# Designing a nanobody against a phage MazZ protein

The target is a dATP/dGTP diphosphohydrolase MazZ domain-containing protein, or possibly one domain of it, from an unclassified Caudoviricetes phage.

Target sequence: MYLSKLFNSQRSFSAKAFAGQTPLGVFKHLEKEAVELEEDPSDLLEWADCFILTIDGAMRSRPTVASPEWCAIRTTEAMREKSKLVTRVRSIESFKAYLNEFPSDDLDSPHAWTYLTAILVNLAGHYGISPQQLYNVVERKIDINKSRKWGAVDPNNPDQPIHHIEE

Starting nanobody: EVQLVESGGGLVQPGGSLRLSCAASGSISGILVKAWYRQAPGKGRELVAGIAGGRIIKYADSVKGRFTISRDNAKNTLYLQMNSLRPEDTAVYYCAFSLYGSFKLEYITYWGQGTLVTVSS

Co-folded model of the target and the binder:
């Protein structure tokens, strides 16, 4: 299953590259990337950036519970439920609004994060991007990220987003 | 490996039309972007029109309403219909494919050799 593969691939990279990163730091980065996505929704790598942050946030929210396999199963179930929450977000503008109202307590909820992943997959469909296309570009973006140099998490400001270092 | 061969360039008067073709051969599975770029003398390459994923179409502002990108998947061919041509459309036109789903030049995987379009009064 591609989804479980993506969670495992991201965890193996992120655990080393971003040791000490918090769910809040991931969320702040996701808010920034959602703005960038709205600026160029035709760039599938922008969709991949958002997707990667949702899966990374899920696994960091409660690491003892939110294994890659657990997260993949819950995300799949959230997509199948077609809940009003998952299907109501139909534009990047509404996705940004949803993030703006995201409860701070939900940052520690792997279920809340896997719903974000499911919302993003459904949203990409409204923009003409199939789940398989999205998963393919995410896999390639994780490989790109593995080849980059990254700044360290600041132990005095662990909630700040991490940025890559240009080579 | 993918090979891209453009055709259909030439000399045309302002207001005229041309149709460019890009024949693709090789291992084209996994391609997420198919696009046309152009390069005028002394300038960098710029996106003209592209298709991302199955249905996302993007046009440069300068060509919207005049150019139409299309494809024939059975023939592995990408097209650019260029109508209402202007002298500023004079450029070498390049077909481009990407595995990475981005129109940014750094993510283009395969380039054709180009076909010259000259719009001259």
């Amino acid at each position: 299953m591609y989804l479980s593969k993506l969670f495992n691939s991201q965890r193996s990279f992120s655990a080393k590259a971003f040791a000490g990163q918090t769910p809040l730091g991931v969320f702040k980065h996701l808010e920034k990337e959602a703005v960038e996505l709205e600026e160029d929704p035709s760039d599938l790598l922008e969709w991949a950036d958002c997707f990667i942050l949702t899966i990374d946030g899920a696994m960091r929210s409660r690491p003892t519970v939110a294994s890659p396999e657990w997260c993949a199963i819950r995300t799949t179930e959230a997509m199948r439920e077609k809940s009003k929450l998952v299907t109501r977000v139909r534009s990047i503008e509404s996705f940004k609004a949803y993030l703006n109202e995201f409860p701070s307590d939900d940052l520690d909820s792997p279920h809340a994060w896997t719903y974000l992943t499911a919302i993003l997959v459904n949203l990409a469909g409204h923009y003409g991007i199939s789940p398989q296309q999205l998963y393919n570009v995410v896999e390639r973006k994780i490989d790109i990220n593995k080849s980059r140099k990254w700044g360290a998490v600041d132990p005095n400001n662990p909630d700040q987003p991490i940025h890559h270092i240009e080579e | 490996e993918v090979q891209l061969v453009e055709s259909g360039g030439g000399l045309v008067q302002p207001g005229g039309s041309l149709r460019l073709s890009c024949a693709a051969s090789g291992s084209i599975s996994g391609i997420l972007v198919k696009a046309w770029y152009r390069q005028a003398p002394g300038k960098g390459r710029e996106l003209v029109a592209g298709i991302a994923g199955g249905r996302i179409i993007k046009y440069a502002d300068s060509v919207k309403g005049r150019f139409t990108i299309s494809r024939d998947n059975a023939k592995n061919t990408l097209y650019l219909q260029m109508n209402s041509l202007r002298p500023e459309d004079t450029a070498v036109y390049y077909c481009a494919f990407s595995l990475y789903g981005s129109f940014k030049l750094e993510y283009i995987t395969y380039w054709g050799q180009g076909t010259l379009v000259t719009v001259s009064s």

The site combines the target's acidic stretch around D40–E46, a turn at G125–S130, and a helix carrying Q133, R140 and I144. Numbering runs sequentially along each chain, without an antibody scheme.

All structures and changes in binding here are computed, not measured. Each round swaps nanobody residues in the incumbent, the best design so far.

## Round 1: G54→N and L99→N

What happens with asparagine in both CDR2 and CDR3? The design is predicted to bind better and becomes the incumbent.

G54 only grazed the target, whereas N54 hydrogen-bonds to target Q133 and pairs backbones with G128. N99 keeps leucine's backbone bond to target R140, though nanobody G30 loses its own. The new polar contacts plausibly explain the gain, but neither swap is tested alone.

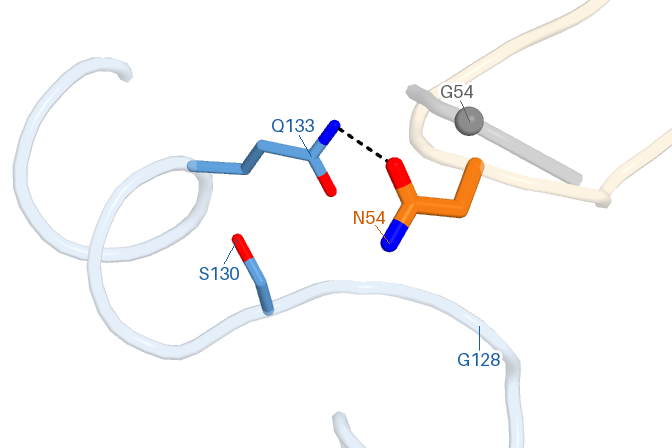
G54→N beside target G128, S130 and Q133, with the old side chain gray, the new one orange and target residues blue. Only one of the repeated predictions is pictured each time, with dashes for its possible hydrogen bonds; the text follows the consensus of the predictions, so the two can differ.

## Round 2: G53→T and G101→P

Can these glycines take larger residues? The calculation strongly disfavors the pair.

G53 in CDR2 lay lightly against target L44, G128 and Q133, while G101 in CDR3 shared a backbone hydrogen bond with L44. The variant cannot be placed reliably. Threonine may crowd the interface, and proline has no backbone NH to donate.

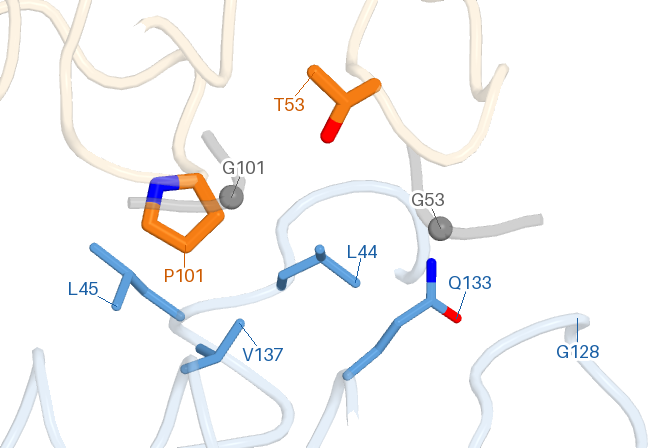
G53→T and G101→P with target L44, L45, G128, Q133 and V137.

## Round 3: R55→T and S102→D

How do threonine in CDR2 and aspartate in CDR3 fare? Predicted binding is much weaker.

R55 hydrogen-bonded to the backbone of target G125 and H126, but the shorter threonine merely brushes Y127 and G128. D102 still touches target L45, yet replaces serine's hydrogen bond to D43 with a neighboring negative charge. Lost reach and repulsion probably both contribute.

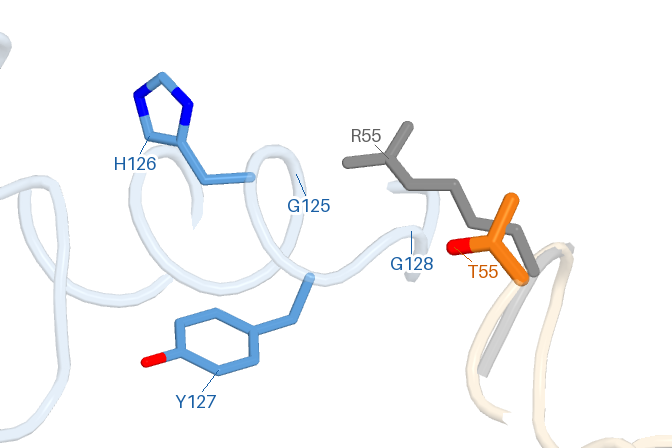
R55→T beside target G125, H126, Y127 and G128.

## Round 4: N54→Y and N99→T

What if the asparagines become tyrosine and threonine? The change is computed to be favorable, and both swaps carry forward.

Y54 lies across target G128, I129 and S130, hydrogen-bonds to the G125 backbone, and bonds to G128 and Q133 through its own backbone. Nanobody R55 also gains a backbone bond to G128. T99 retains only slight contact with target R140, so the ring's broader coverage seems the likelier benefit.

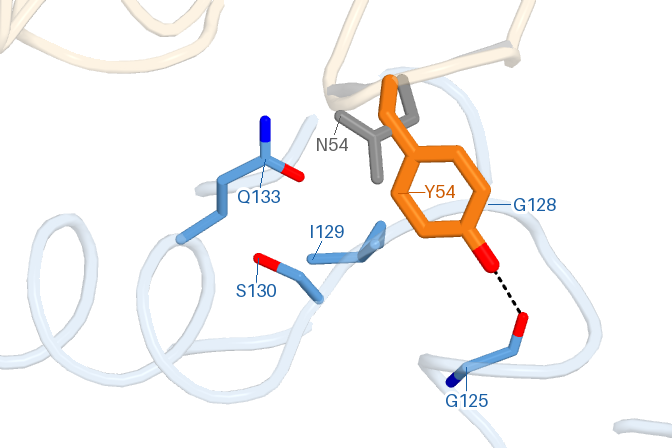
N54→Y with target G125, G128, I129, S130 and Q133.

## Round 5: K58→Y and S102→W

Do aromatics suit the target's acidic stretch? This variant is predicted to bind far worse.

K58 in CDR2 formed a salt bridge with target D40, and S102 bonded to D43. No dependable binding arrangement emerges after the swaps. Tyrosine lacks lysine's charge, and tryptophan may be too bulky for serine's place.

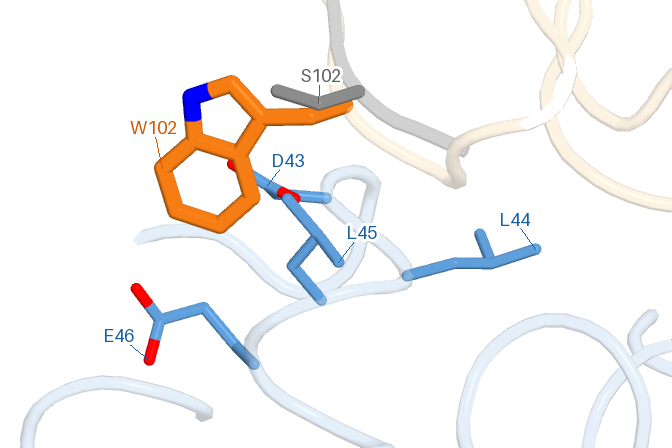
S102→W, laid onto the earlier design's pose, near target D43, L44, L45 and E46.

## Round 6: G101→R and Y107→P

What do arginine and proline do in CDR3? They are heavily disfavored by the calculation.

G101 bonded to the target's L44 backbone, and Y107 rested against L45 and I144. The variant's position is uncertain. Arginine may not fit such a close approach, while proline removes the aromatic surface and could distort the loop.

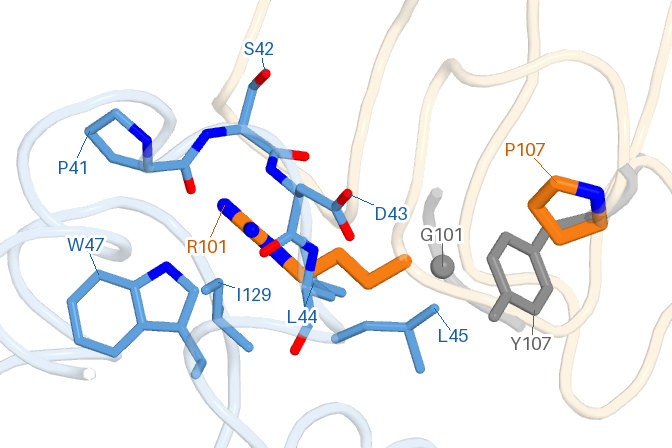
G101→R and Y107→P, laid onto the earlier pose, with target P41–L45, W47 and I129.

## Round 7: Y54→H and T99→W

How does a smaller ring at 54 combine with a large one at 99? Predicted binding is weaker.

H54 keeps its backbone bonds but loses tyrosine's G125 bond and its packing along target G128–S130. Nanobody L32 and R55 lose contacts too. W99 leans on target R140 and bonds to it through the backbone, while nanobody G30 and Y107 regain hydrogen bonds. These gains apparently fail to cover the losses.

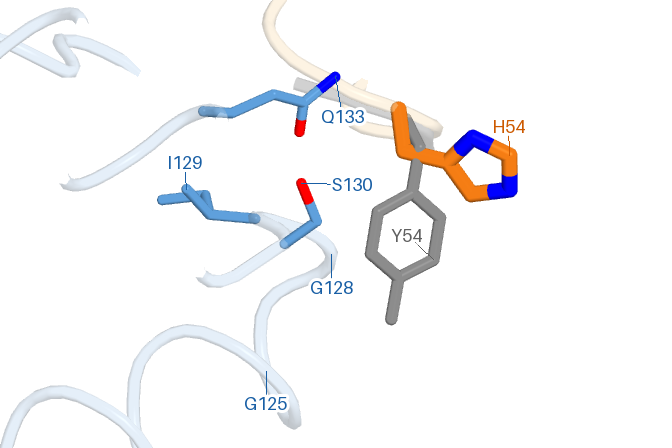
Y54→H beside target G125, G128, I129, S130 and Q133.

## Round 8: G101→L and Y107→P

Does leucine at 101 change the picture when paired with proline at 107? The design is again predicted to bind far worse than the incumbent.

The model finds no trustworthy placement, leaving G101's bond to target L44 and Y107's packing unaccounted for. Leucine is uncharged but still bulky, and the repeated proline prevents separating the causes.

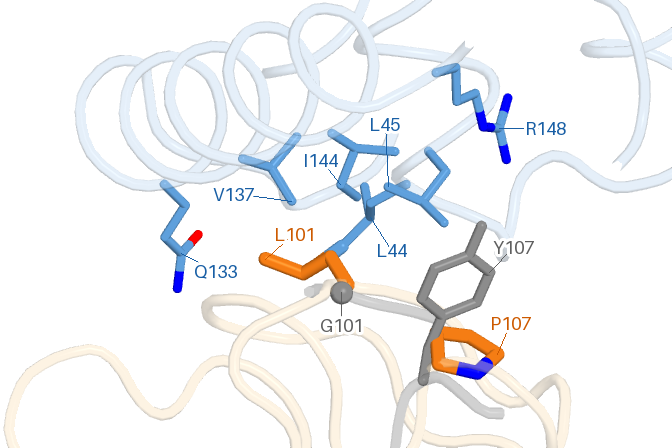
G101→L and Y107→P with target L44, L45, Q133, V137, I144 and R148.

## Round 9: G101→D and Y107→D

What about aspartate at both positions? This is computed to be highly unfavorable, with no reliable placement.

The original residues met hydrophobic target L44, L45 and I144, close to acidic D43. Carboxylates would likely pay for shedding water here and could be repelled as well.

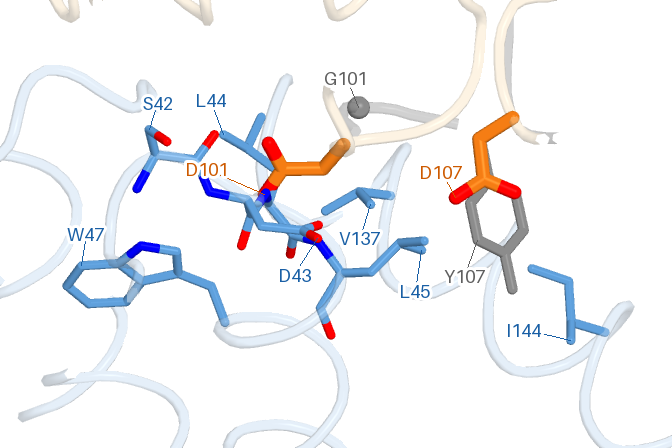
G101→D and Y107→D, laid onto the earlier pose, with target S42–L45, W47, V137 and I144.

## Round 10: Y54→W and I56→L

How does CDR2 respond to a larger ring and a differently branched neighbor? Predicted binding becomes much weaker.

W54 still covers target G128–S130, trading the G125 bond for another to G128. L56 keeps isoleucine's contacts with target S42, Y127 and I129 but leaves G128, and nanobody R55 loses its backbone bond there. These modest changes do not explain so large a drop.

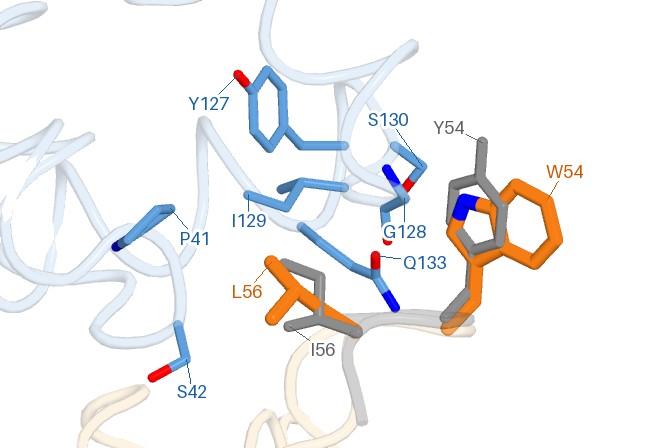
Y54→W and I56→L with target P41, S42, Y127–S130 and Q133.

## Round 11: T99→G and Y100→L

Can CDR3 use smaller side chains here? The calculation disfavors them by a wide margin.

G99 gains a backbone bond to target R140. L100 still touches R140 but loses tyrosine's contact with I144, as does nanobody Y107, and R55's backbone bond to G128 disappears. Uncovering hydrophobic I144 may be costly, and glycine may loosen the loop.

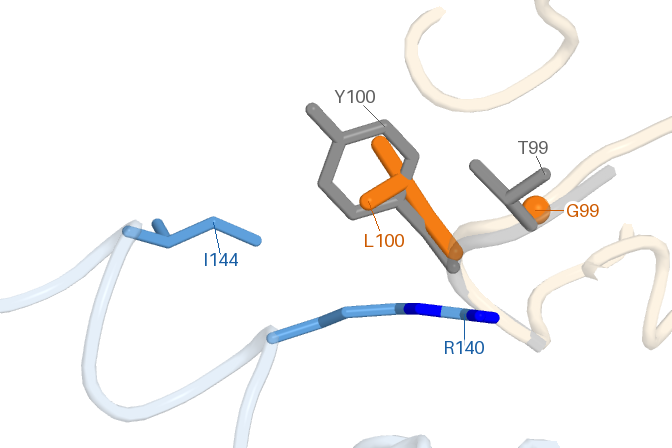
T99→G and Y100→L beside target R140 and I144.

## Round 12: Y54→R and Y100→W

What follows when arginine and tryptophan replace these tyrosines? The variant is predicted to bind much worse.

R54 keeps contact with target G128 and S130 but loses G125, I129 and Q133. Nanobody L32 leaves target N136, and R55 loses its G128 backbone bond. W100 touches R140 and I144 as tyrosine did, so suspicion falls on arginine, although tryptophan is not cleared.

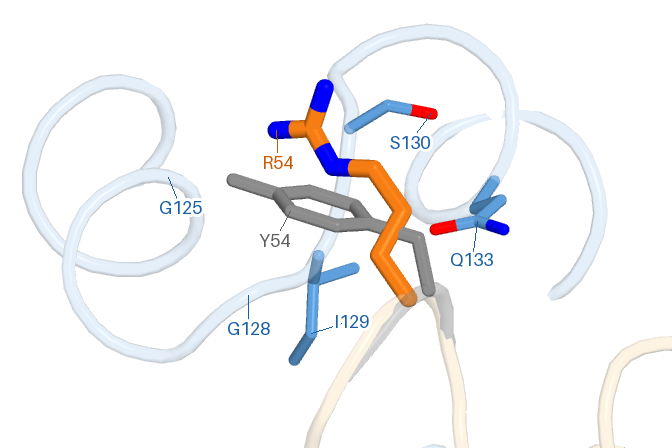
Y54→R with target G125, G128, I129, S130 and Q133.

## Round 13: T99→E and Y100→Q

Do polar side chains suit the area around target R140? They are computed to be unfavorable.

E99 bonds to R140 through its backbone, without forming a salt bridge. Q100 only skims the R140 and I144 surface that tyrosine covered, and nanobody Y107 slips off I144. Reduced packing is again a plausible cause.

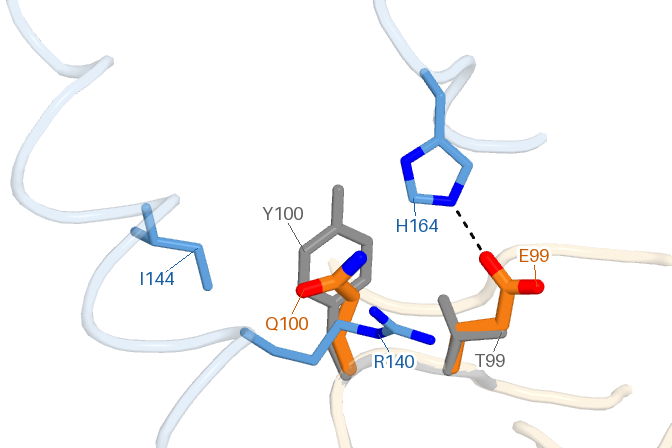
T99→E and Y100→Q with target R140, I144 and H164, the old binder laid onto the new pose.

## Round 14: G53→A and Y54→F

What comes of adding a methyl at 53 and removing a hydroxyl at 54? Predicted binding is far weaker, and the complex cannot be modelled with confidence.

G53 sat near target L44, G128 and Q133, where even alanine might crowd. Phenylalanine keeps the ring but cannot make tyrosine's side-chain bond to G125. This round cannot distinguish the two effects.

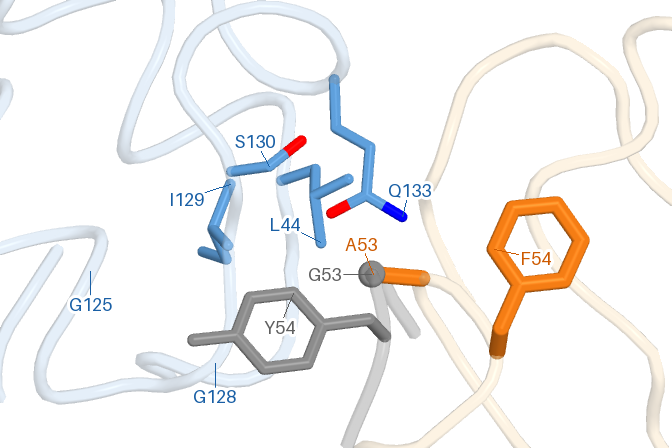
G53→A and Y54→F with target L44, G125, G128–S130 and Q133.

## Round 15: G101→A and F103→Y

Does CDR3 accept two small additions? The pair is strongly disfavored by the calculation.

G101 bonded to target L44 and F103 rested on S42, but the variant's placement is unresolved. Every replacement of G101 has ended this way, suggesting a need for glycine's size or flexibility, though each came with another swap.

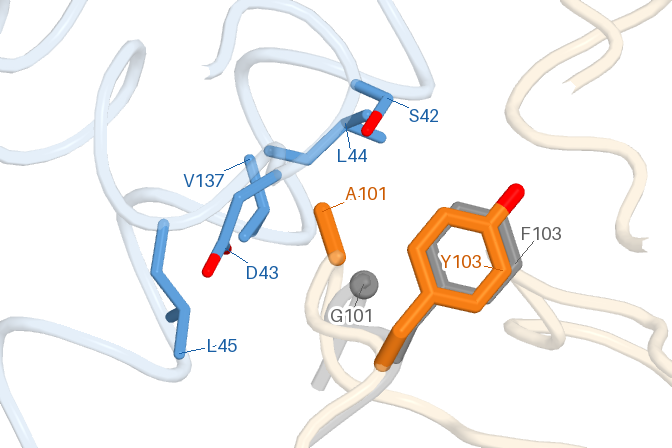
G101→A and F103→Y, laid onto the earlier pose, with target S42–L45 and V137.

## Round 16: G30→R and Y54→F

What happens when phenylalanine at 54 accompanies arginine in CDR1? The design is predicted to bind better and becomes the incumbent.

G30 had no steady contact, whereas R30 forms a salt bridge with target E139, a likely source of the gain. F54 keeps the ring packing and its backbone bonds, while its G125 bond and R55's backbone bond to G128 disappear. The hydroxyl thus looks dispensable, pointing to G53→A as the trouble in round 14.

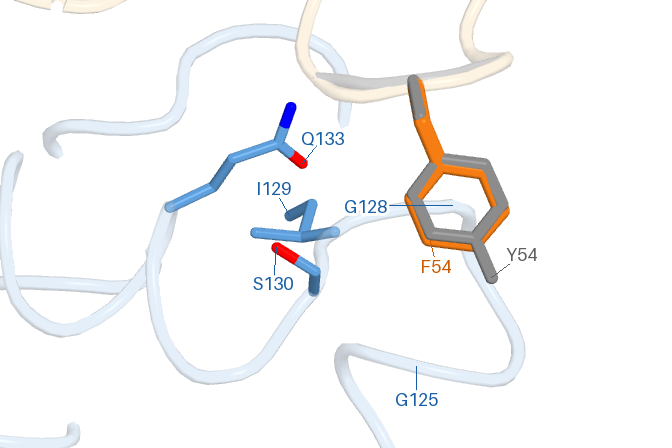
Y54→F beside target G125, G128, I129, S130 and Q133.

## The resulting design

The best design carries G30→R, G54→F and L99→T. It is predicted to bind far better than the starting nanobody, with a confidently modelled interface.

Final sequence: EVQLVESGGGLVQPGGSLRLSCAASGSISRILVKAWYRQAPGKGRELVAGIAGFRIIKYADSVKGRFTISRDNAKNTLYLQMNSLRPEDTAVYYCAFSTYGSFKLEYITYWGQGTLVTVSS

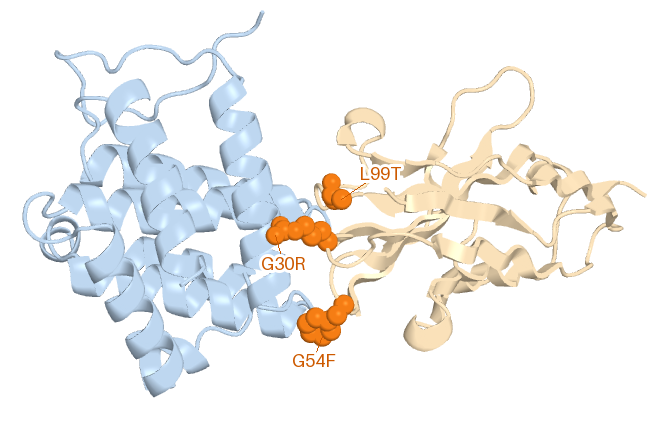
The final complex, with the target pale blue, the binder pale orange and side chains differing from the start as orange spheres.

## What this target wants

The predictions favor phenylalanine or tyrosine at nanobody position 54, lying over target G128–S130. Beside it, R55 reaches the target backbone, while I56 and L32 supply hydrophobic contact. In CDR3, they favor Y100 against target R140 and I144, and Y107 against L45 and I144.

Polar partners complete the modelled interface: nanobody R30 with target E139, K58 with D40, S102 with D43, and T99 with R140.

The calculations argue for keeping glycine at 53 and 101. They also discourage negative charge near target D43, bulk at 102, histidine, arginine or tryptophan at 54, and removing the rings at 100 and 107. Because swaps came in pairs, each single-position preference remains an inference.